We start with a 74-residue minibinder that sits against a nuclease from Streptomyces, meeting it with several strands and their connecting loops.

Here is the target: MHVDSTLLQSSLNYHQISTGLAYPMYYQTLFHELRDELTVAVQQAKRASAKGVWAVDQSMTGVTVTGLDSIAETGPVAGGAVIHPKLFRRLVEYLNLGGTDLSGFPAFLAQKADEFLVLSTGQFTTGLDAVVEVSGTTVKMTRPPEDPVFQEA

And here is the starting binder: RAEEDENGVFLELDDGRSYYILKYAAEVVIYPGVSVFFEDGRWAVLADGRIYYARTAEELLRLVNEAIERARRR

The predicted pose of the binder on its target:
Amino acid sequence: MHVDSTLLQSSLNYHQISTGLAYPMYYQTLFHELRDELTVAVQQAKRASAKGVWAVDQSMTGVTVTGLDSIAETGPVAGGAVIHPKLFRRLVEYLNLGGTDLSGFPAFLAQKADEFLVLSTGQFTTGLDAVVEVSGTTVKMTRPPEDPVFQEA
Amino acid sequence: RAEEDENGVFLELDDGRSYYILKYAAEVVIYPGVSVFFEDGRWAVLADGRIYYARTAEELLRLVNEAIERARRR
């Protein structure tokens, strides 16, 4: 599996990350030099006028979850949860299984056993619950969206 | 038309837009309320508060086109 800077830059993924329209979502398959290139683009999008998702990002500040309708819309348009995609996917899955309150969400995340490296600490972690806090109906991450690097499936 | 390779997928959408999407760098927003990602060896579309998994690149294209059409009606 080989991705170089030319292929990366030709992709919709790179375009959206560099313009602030998408969150980074790194997997270990992406060489660290290419990840570094994307992370520079992320920091520029965050700093300069808070483009796209970064203008409304709720990943670390927290999102109120009362059901699928409260999180259904994504992207920079108001009305839905604007959060890290892995967290969003796990919320969608949990709520679709009939989860009606979030007290069971950390256990659900532990059961999913997503494996990832936290770049800022160098710690290898299993279970997204390690970087997610639930307080009542509020869910938030304890690390920024560019910090986890997920294990290849 | 849809074509998958080892690193990603090329999609030519019904509305004339064409994109190359990598497996490993982001979940991409292909239309407001419609996103595409790769996870657990499968392509997927997130729309309508649901995740629709695709077995083939052709099925992915169908799911994306259908999700976009549903999103336009809202």

On the binder's third strand, Tyr20 makes a backbone hydrogen bond with target Leu12, and Leu22 nestles among target Val3, Leu7 and Leu8. In the following loop, binder Tyr24 and Ala25 pair backbone to backbone with target Tyr27 and Met25. Farther along, binder Glu27 and Glu39 form salt bridges with target Arg89.

All the structures and binding outcomes here are computer predictions, not measurements. Each variant makes its swaps in the best binder so far, which we call the template.

The first swap, Y19W, scores about level with the template. Tyrosine and tryptophan both lean on target Leu12 from the third strand, and the larger ring finds no new partner. We keep Tyr19.

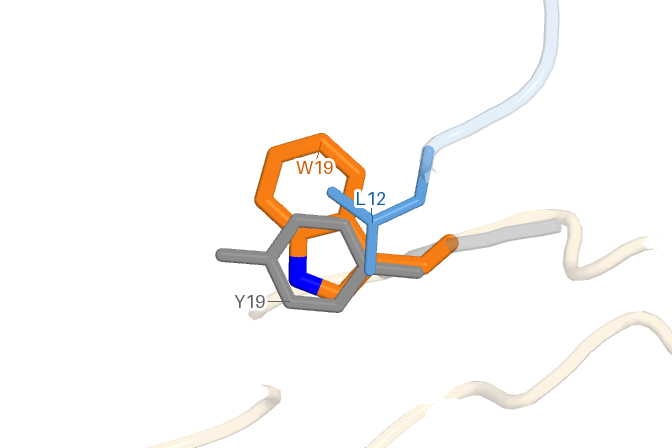
Y19W beside target Leu12, with the old side chain in gray, the new one in orange and the target in blue. Throughout, dashed lines are the polar contacts of just the one model drawn; the text follows the consensus of the predictions, so the two can differ.

Next door, Y20F is predicted to leave binding much the same. Phenylalanine retains the contacts with target Leu7 and Ser11 and the backbone bond to Leu12, so the tyrosine hydroxyl seems to contribute little. The template stands.

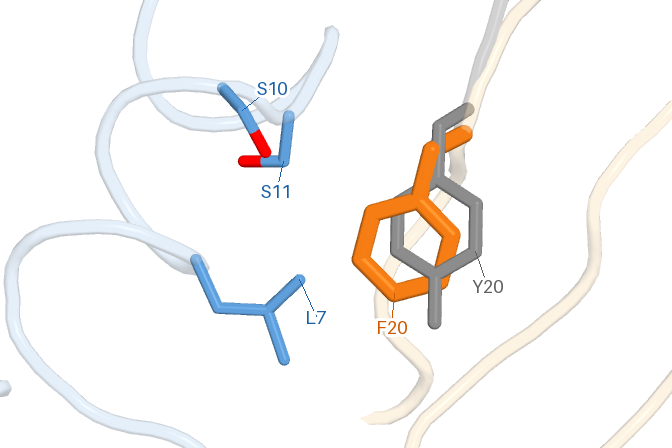
Y20F with target Leu7, Ser10 and Ser11.

F37W, on the fifth strand, makes no real difference to expected affinity. Either ring lies against target Arg89. Elsewhere the binder loses its Glu39 salt bridge to target Arg90 and some contact with target Leu7, at no evident net cost. Phe37 stays.

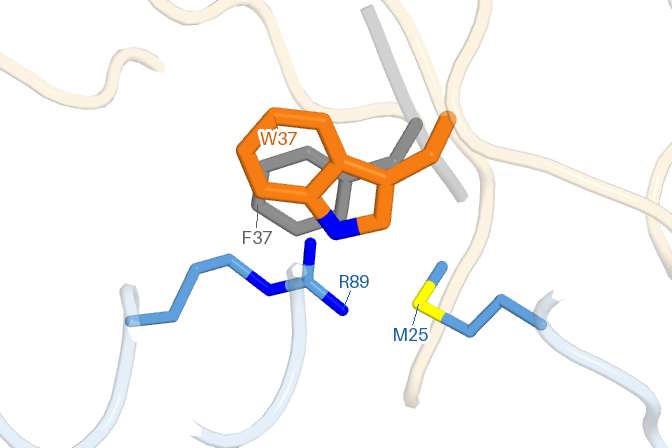
F37W with target Met25 and Arg89.

Now take Y19D+L22K+F38V, which is expected to be a far weaker binder and is dropped. It cannot be placed reliably on the target, so we reason from the old contacts. Binder Tyr19 and Leu22 rest on largely nonpolar surface, where burying a charge is probably costly. Binder Phe38 only grazes target Tyr27, though it might support the fold. We cannot separate these effects.

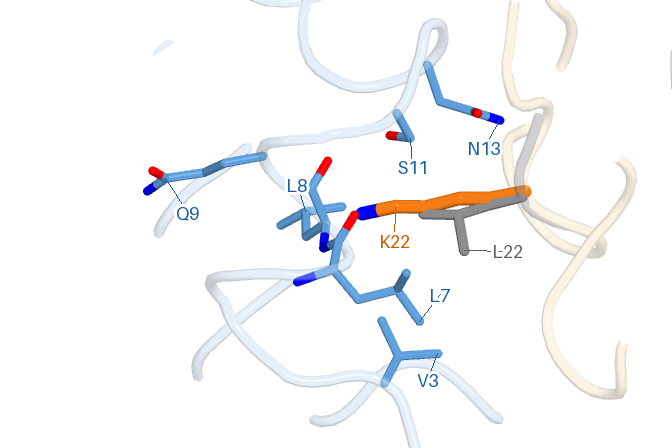
L22K, with the variant overlaid on the template's pose, among target Val3, Leu7, Leu8, Gln9, Ser11 and Asn13.

D40S scores on a par with the template. The aspartate in this loop just brushes target Ala153, and serine brushes Glu152 as well. So peripheral a charge appears to matter little, and the swap is not kept.

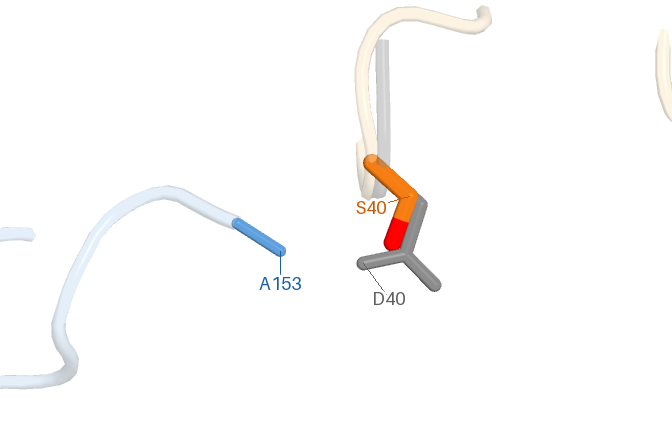
D40S next to target Ala153.

L22A+A26V+G49D is predicted to weaken binding greatly, and we set it aside. No dependable bound arrangement emerges. Alanine at 22 removes most of a well-surrounded side chain, valine at 26 may crowd target Asn13 and Ile17, and aspartate at 49 would bring a charge near target Leu68 and Val92. Any of these could contribute.

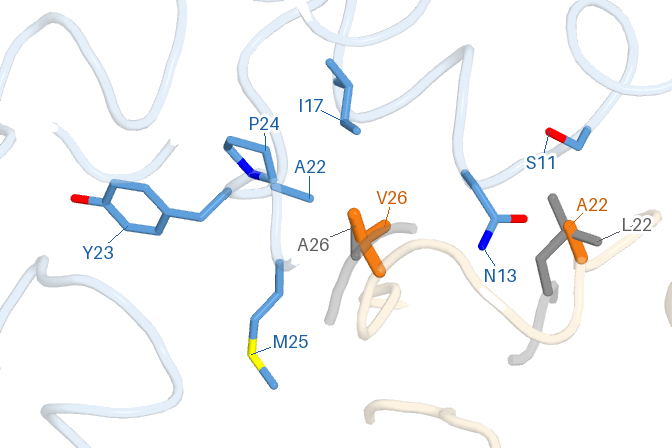
A26V and L22A, with target residues including Ser11, Asn13, Ile17 and Met25.

With E6M, expected affinity holds steady. The glutamate in this loop hardly reaches target Met1 and His2, whereas methionine settles against Met1. Meanwhile binder Ile51 loses touch with target Val92. A contact at the very tip of a chain may be worth little, and Glu6 remains.

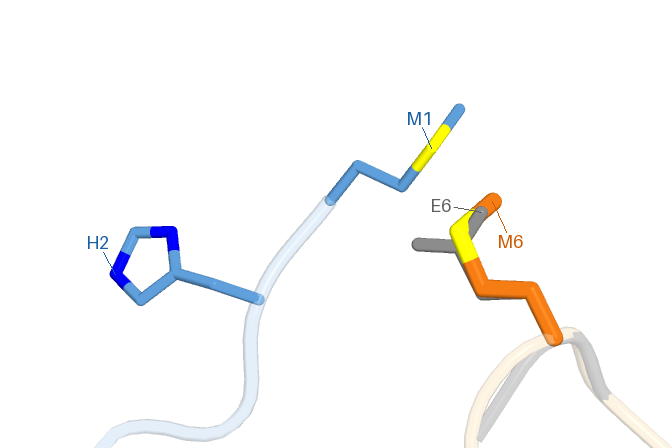
E6M with target Met1 and His2.

Y24F+E27I+V28T is expected to reduce affinity, so the template is unchanged. The variant's placement is uncertain, but we can see what it gives up. Isoleucine cannot make the salt bridge to target Arg89, threonine adds polarity beside target Leu12 and Asn13, and the ring against target Tyr27 and Thr29 loses its hydroxyl. Which matters most is unresolved.

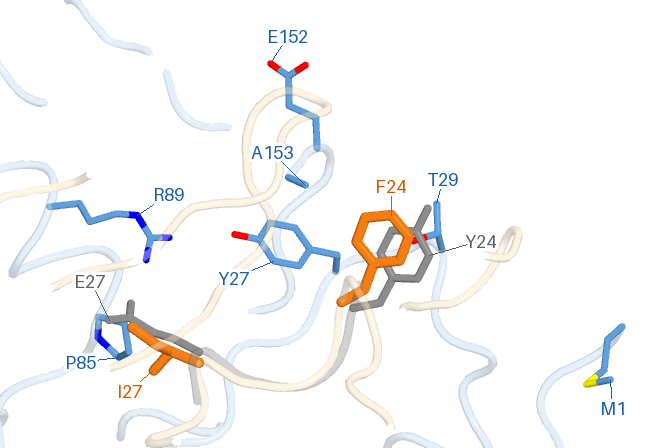
Y24F and E27I, with target residues including Tyr27, Thr29, Pro85 and Arg89.

L22A+Y24G+Y31A scores below the template and is discarded. Here too we lack a trustworthy picture of the complex. Trimming binder Leu22 and Tyr24 presumably strips away packing around target Leu8 and Tyr27, and glycine may loosen the loop. Binder Tyr31 has no consistent target partner, though an indirect effect is possible.

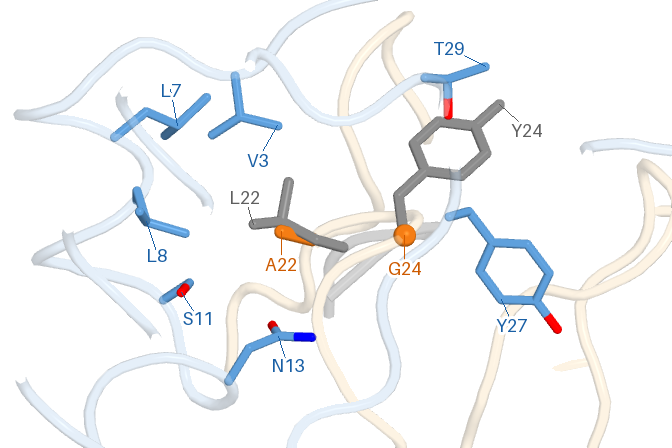
L22A and Y24G, with target residues including Val3, Leu7, Leu8, Tyr27 and Thr29.

Back on the third strand, I21V leaves predicted binding about where it is. Isoleucine touches target Leu12, while the shorter valine only skims Leu12 and Asn13, which suggests this contact is dispensable. We stay with Ile21.

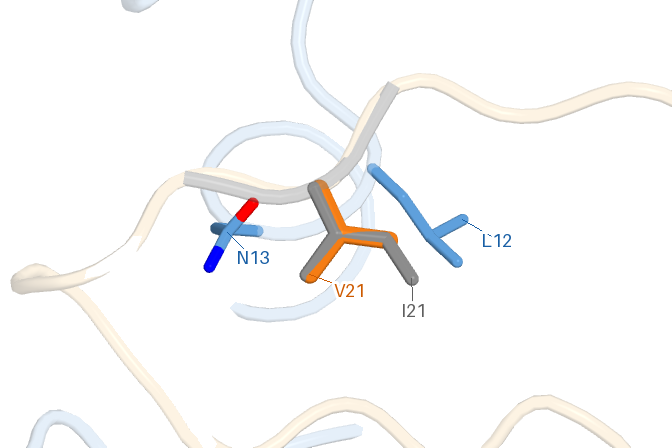
I21V with target Leu12 and Asn13.

At the same position, I21M scores roughly even with the template. Methionine keeps the contact with target Leu12. Other contacts come and go, including a new salt bridge from binder Arg74 to target Glu73, without a net benefit. The swap is not adopted.

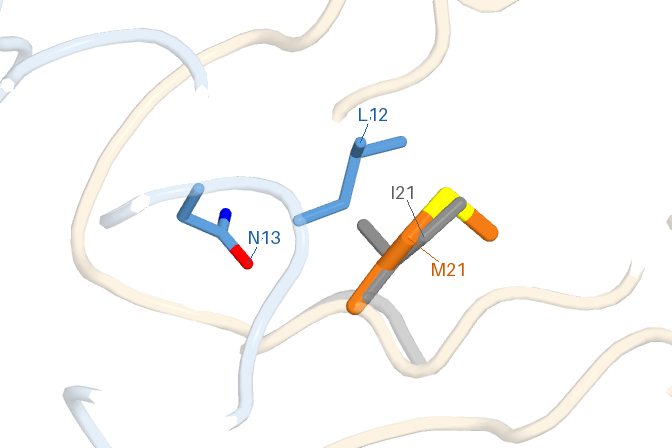
I21M with target Leu12 and Asn13.

A26S is predicted to strengthen binding. The alanine in this loop sits against target Asn13 and Ile17, with its backbone hydrogen-bonded to Asn13. Serine keeps that bond and the Ile17 contact, and adds a side-chain hydrogen bond to Asn13. A small hydroxyl meeting a nearby amide is the likely benefit, although some packing shifts elsewhere. This variant becomes the template.

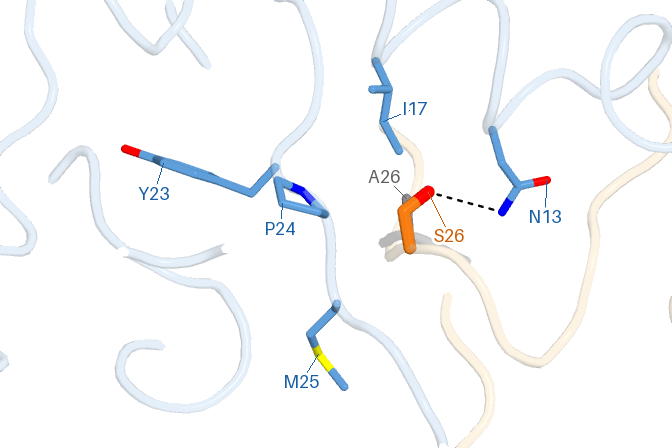
A26S among target Asn13, Ile17, Tyr23, Pro24 and Met25.

In another loop, G49L is expected to enhance affinity. The template's glycine offers only a backbone hydrogen bond to target Asn96. Leucine preserves it and reaches target Leu68 and Ala72, probably covering nonpolar surface that glycine leaves open. We carry Leu49 forward.

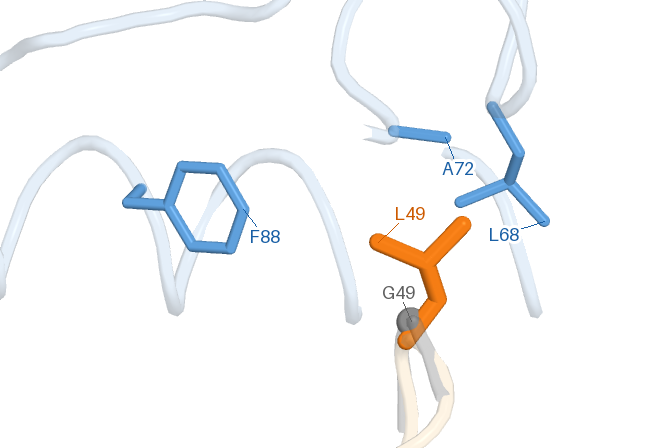
G49L with target Leu68, Ala72 and Phe88.

The Y20I variant scores above the template. Isoleucine has the same partners as tyrosine, touching target Leu7 and Ser11 and pairing with the backbone of Leu12. Elsewhere, binder Asp5 gains a hydrogen bond to the backbone of target Met1, while some other packing is lost. The local contacts don't explain the gain, though a beta-branched residue may suit the strand. Ile20 joins the template.

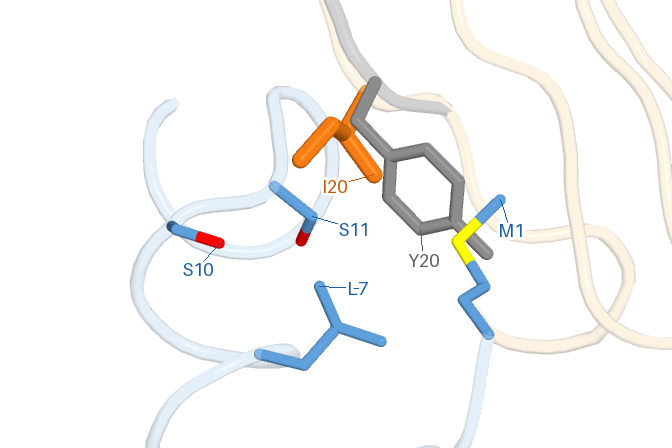
Y20I with target Met1, Leu7, Ser10 and Ser11.

E27Q+L46F+I51T is expected to be a stronger binder. Binder Gln27 trades the salt bridge with target Arg89 for a hydrogen bond, and touches target Met25 as well as Pro85. On the sixth strand, Phe46 keeps leucine's contact with target Phe88 and extends to Arg89, while Thr51, on the seventh, largely withdraws from that arginine.

The neighbors adjust too. Binder Glu39 gains a hydrogen bond to target Tyr27 but loses its salt bridge to target Arg90. Binder Leu49 reaches target Val92, and the backbone bonds from binder Ser26 and Leu49 disappear. The fit around target Arg89 may be better overall, but no single swap can take the credit. All three are kept.

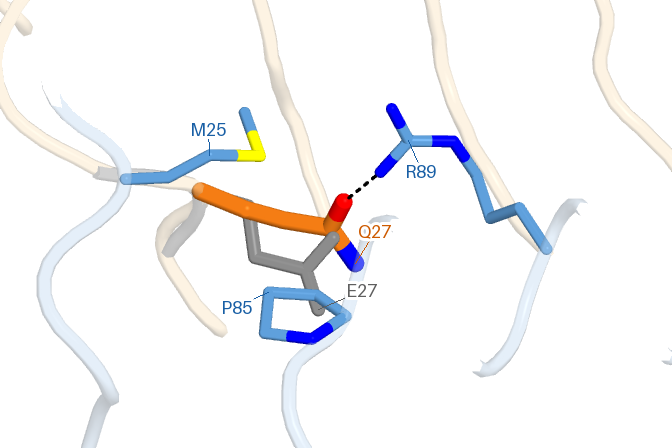
E27Q with target Met25, Pro85 and Arg89.

Y19V brings no appreciable change in predicted binding. Valine rests on target Leu12 as tyrosine does, although binder Ile21 slips away from that leucine. Together with the tryptophan result, this suggests that size matters little at position 19. Tyr19 stays.

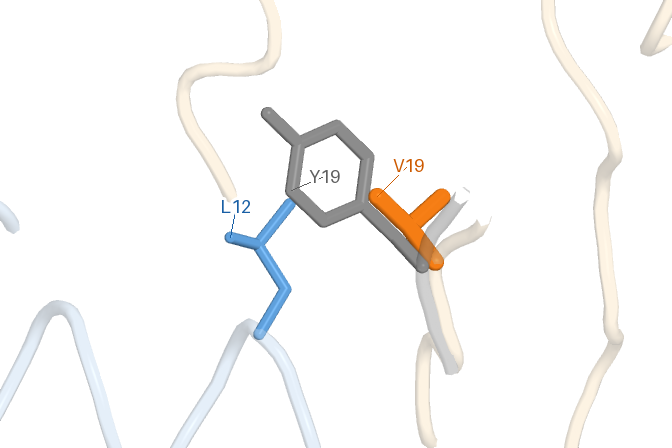
Y19V beside target Leu12.

The best design, then, carries Y20I+A26S+E27Q+L46F+G49L+I51T. It scores far above the starting binder, and its interface is modelled with confidence.

Here is its sequence: RAEEDENGVFLELDDGRSYIILKYASQVVIYPGVSVFFEDGRWAVFADLRTYYARTAEELLRLVNEAIERARRR

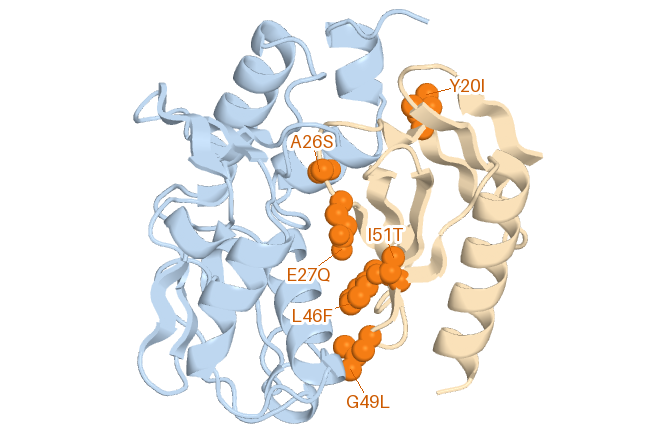
The final complex, with the target in pale blue, the binder in pale orange and the side chains that differ from the start as orange spheres.

So what does this target want? The predictions favor a binder that keeps backbone pairing from positions 20, 24 and 25 to target Leu12, Tyr27 and Met25. Along the target's N-terminal stretch, they favor nonpolar side chains, with isoleucine at 20 and leucine retained at 22. They also favor a small hydrogen-bonding residue at 26, facing target Asn13, and a leucine at 49 to reach target Leu68 and Ala72. Around target Arg89, binder Gln27, Phe46 and Thr51 do well as a set, alongside the salt bridge from Glu39.

The single swaps tried at binder positions 6, 19, 21, 37 and 40 offer little. What to avoid is less certain, because every loss comes from combined swaps. The clearest warning is against shrinking or charging Leu22, followed by putting aspartate at 19 or 49, stripping the ring from 24, or removing the polar partner for target Arg89 at 27.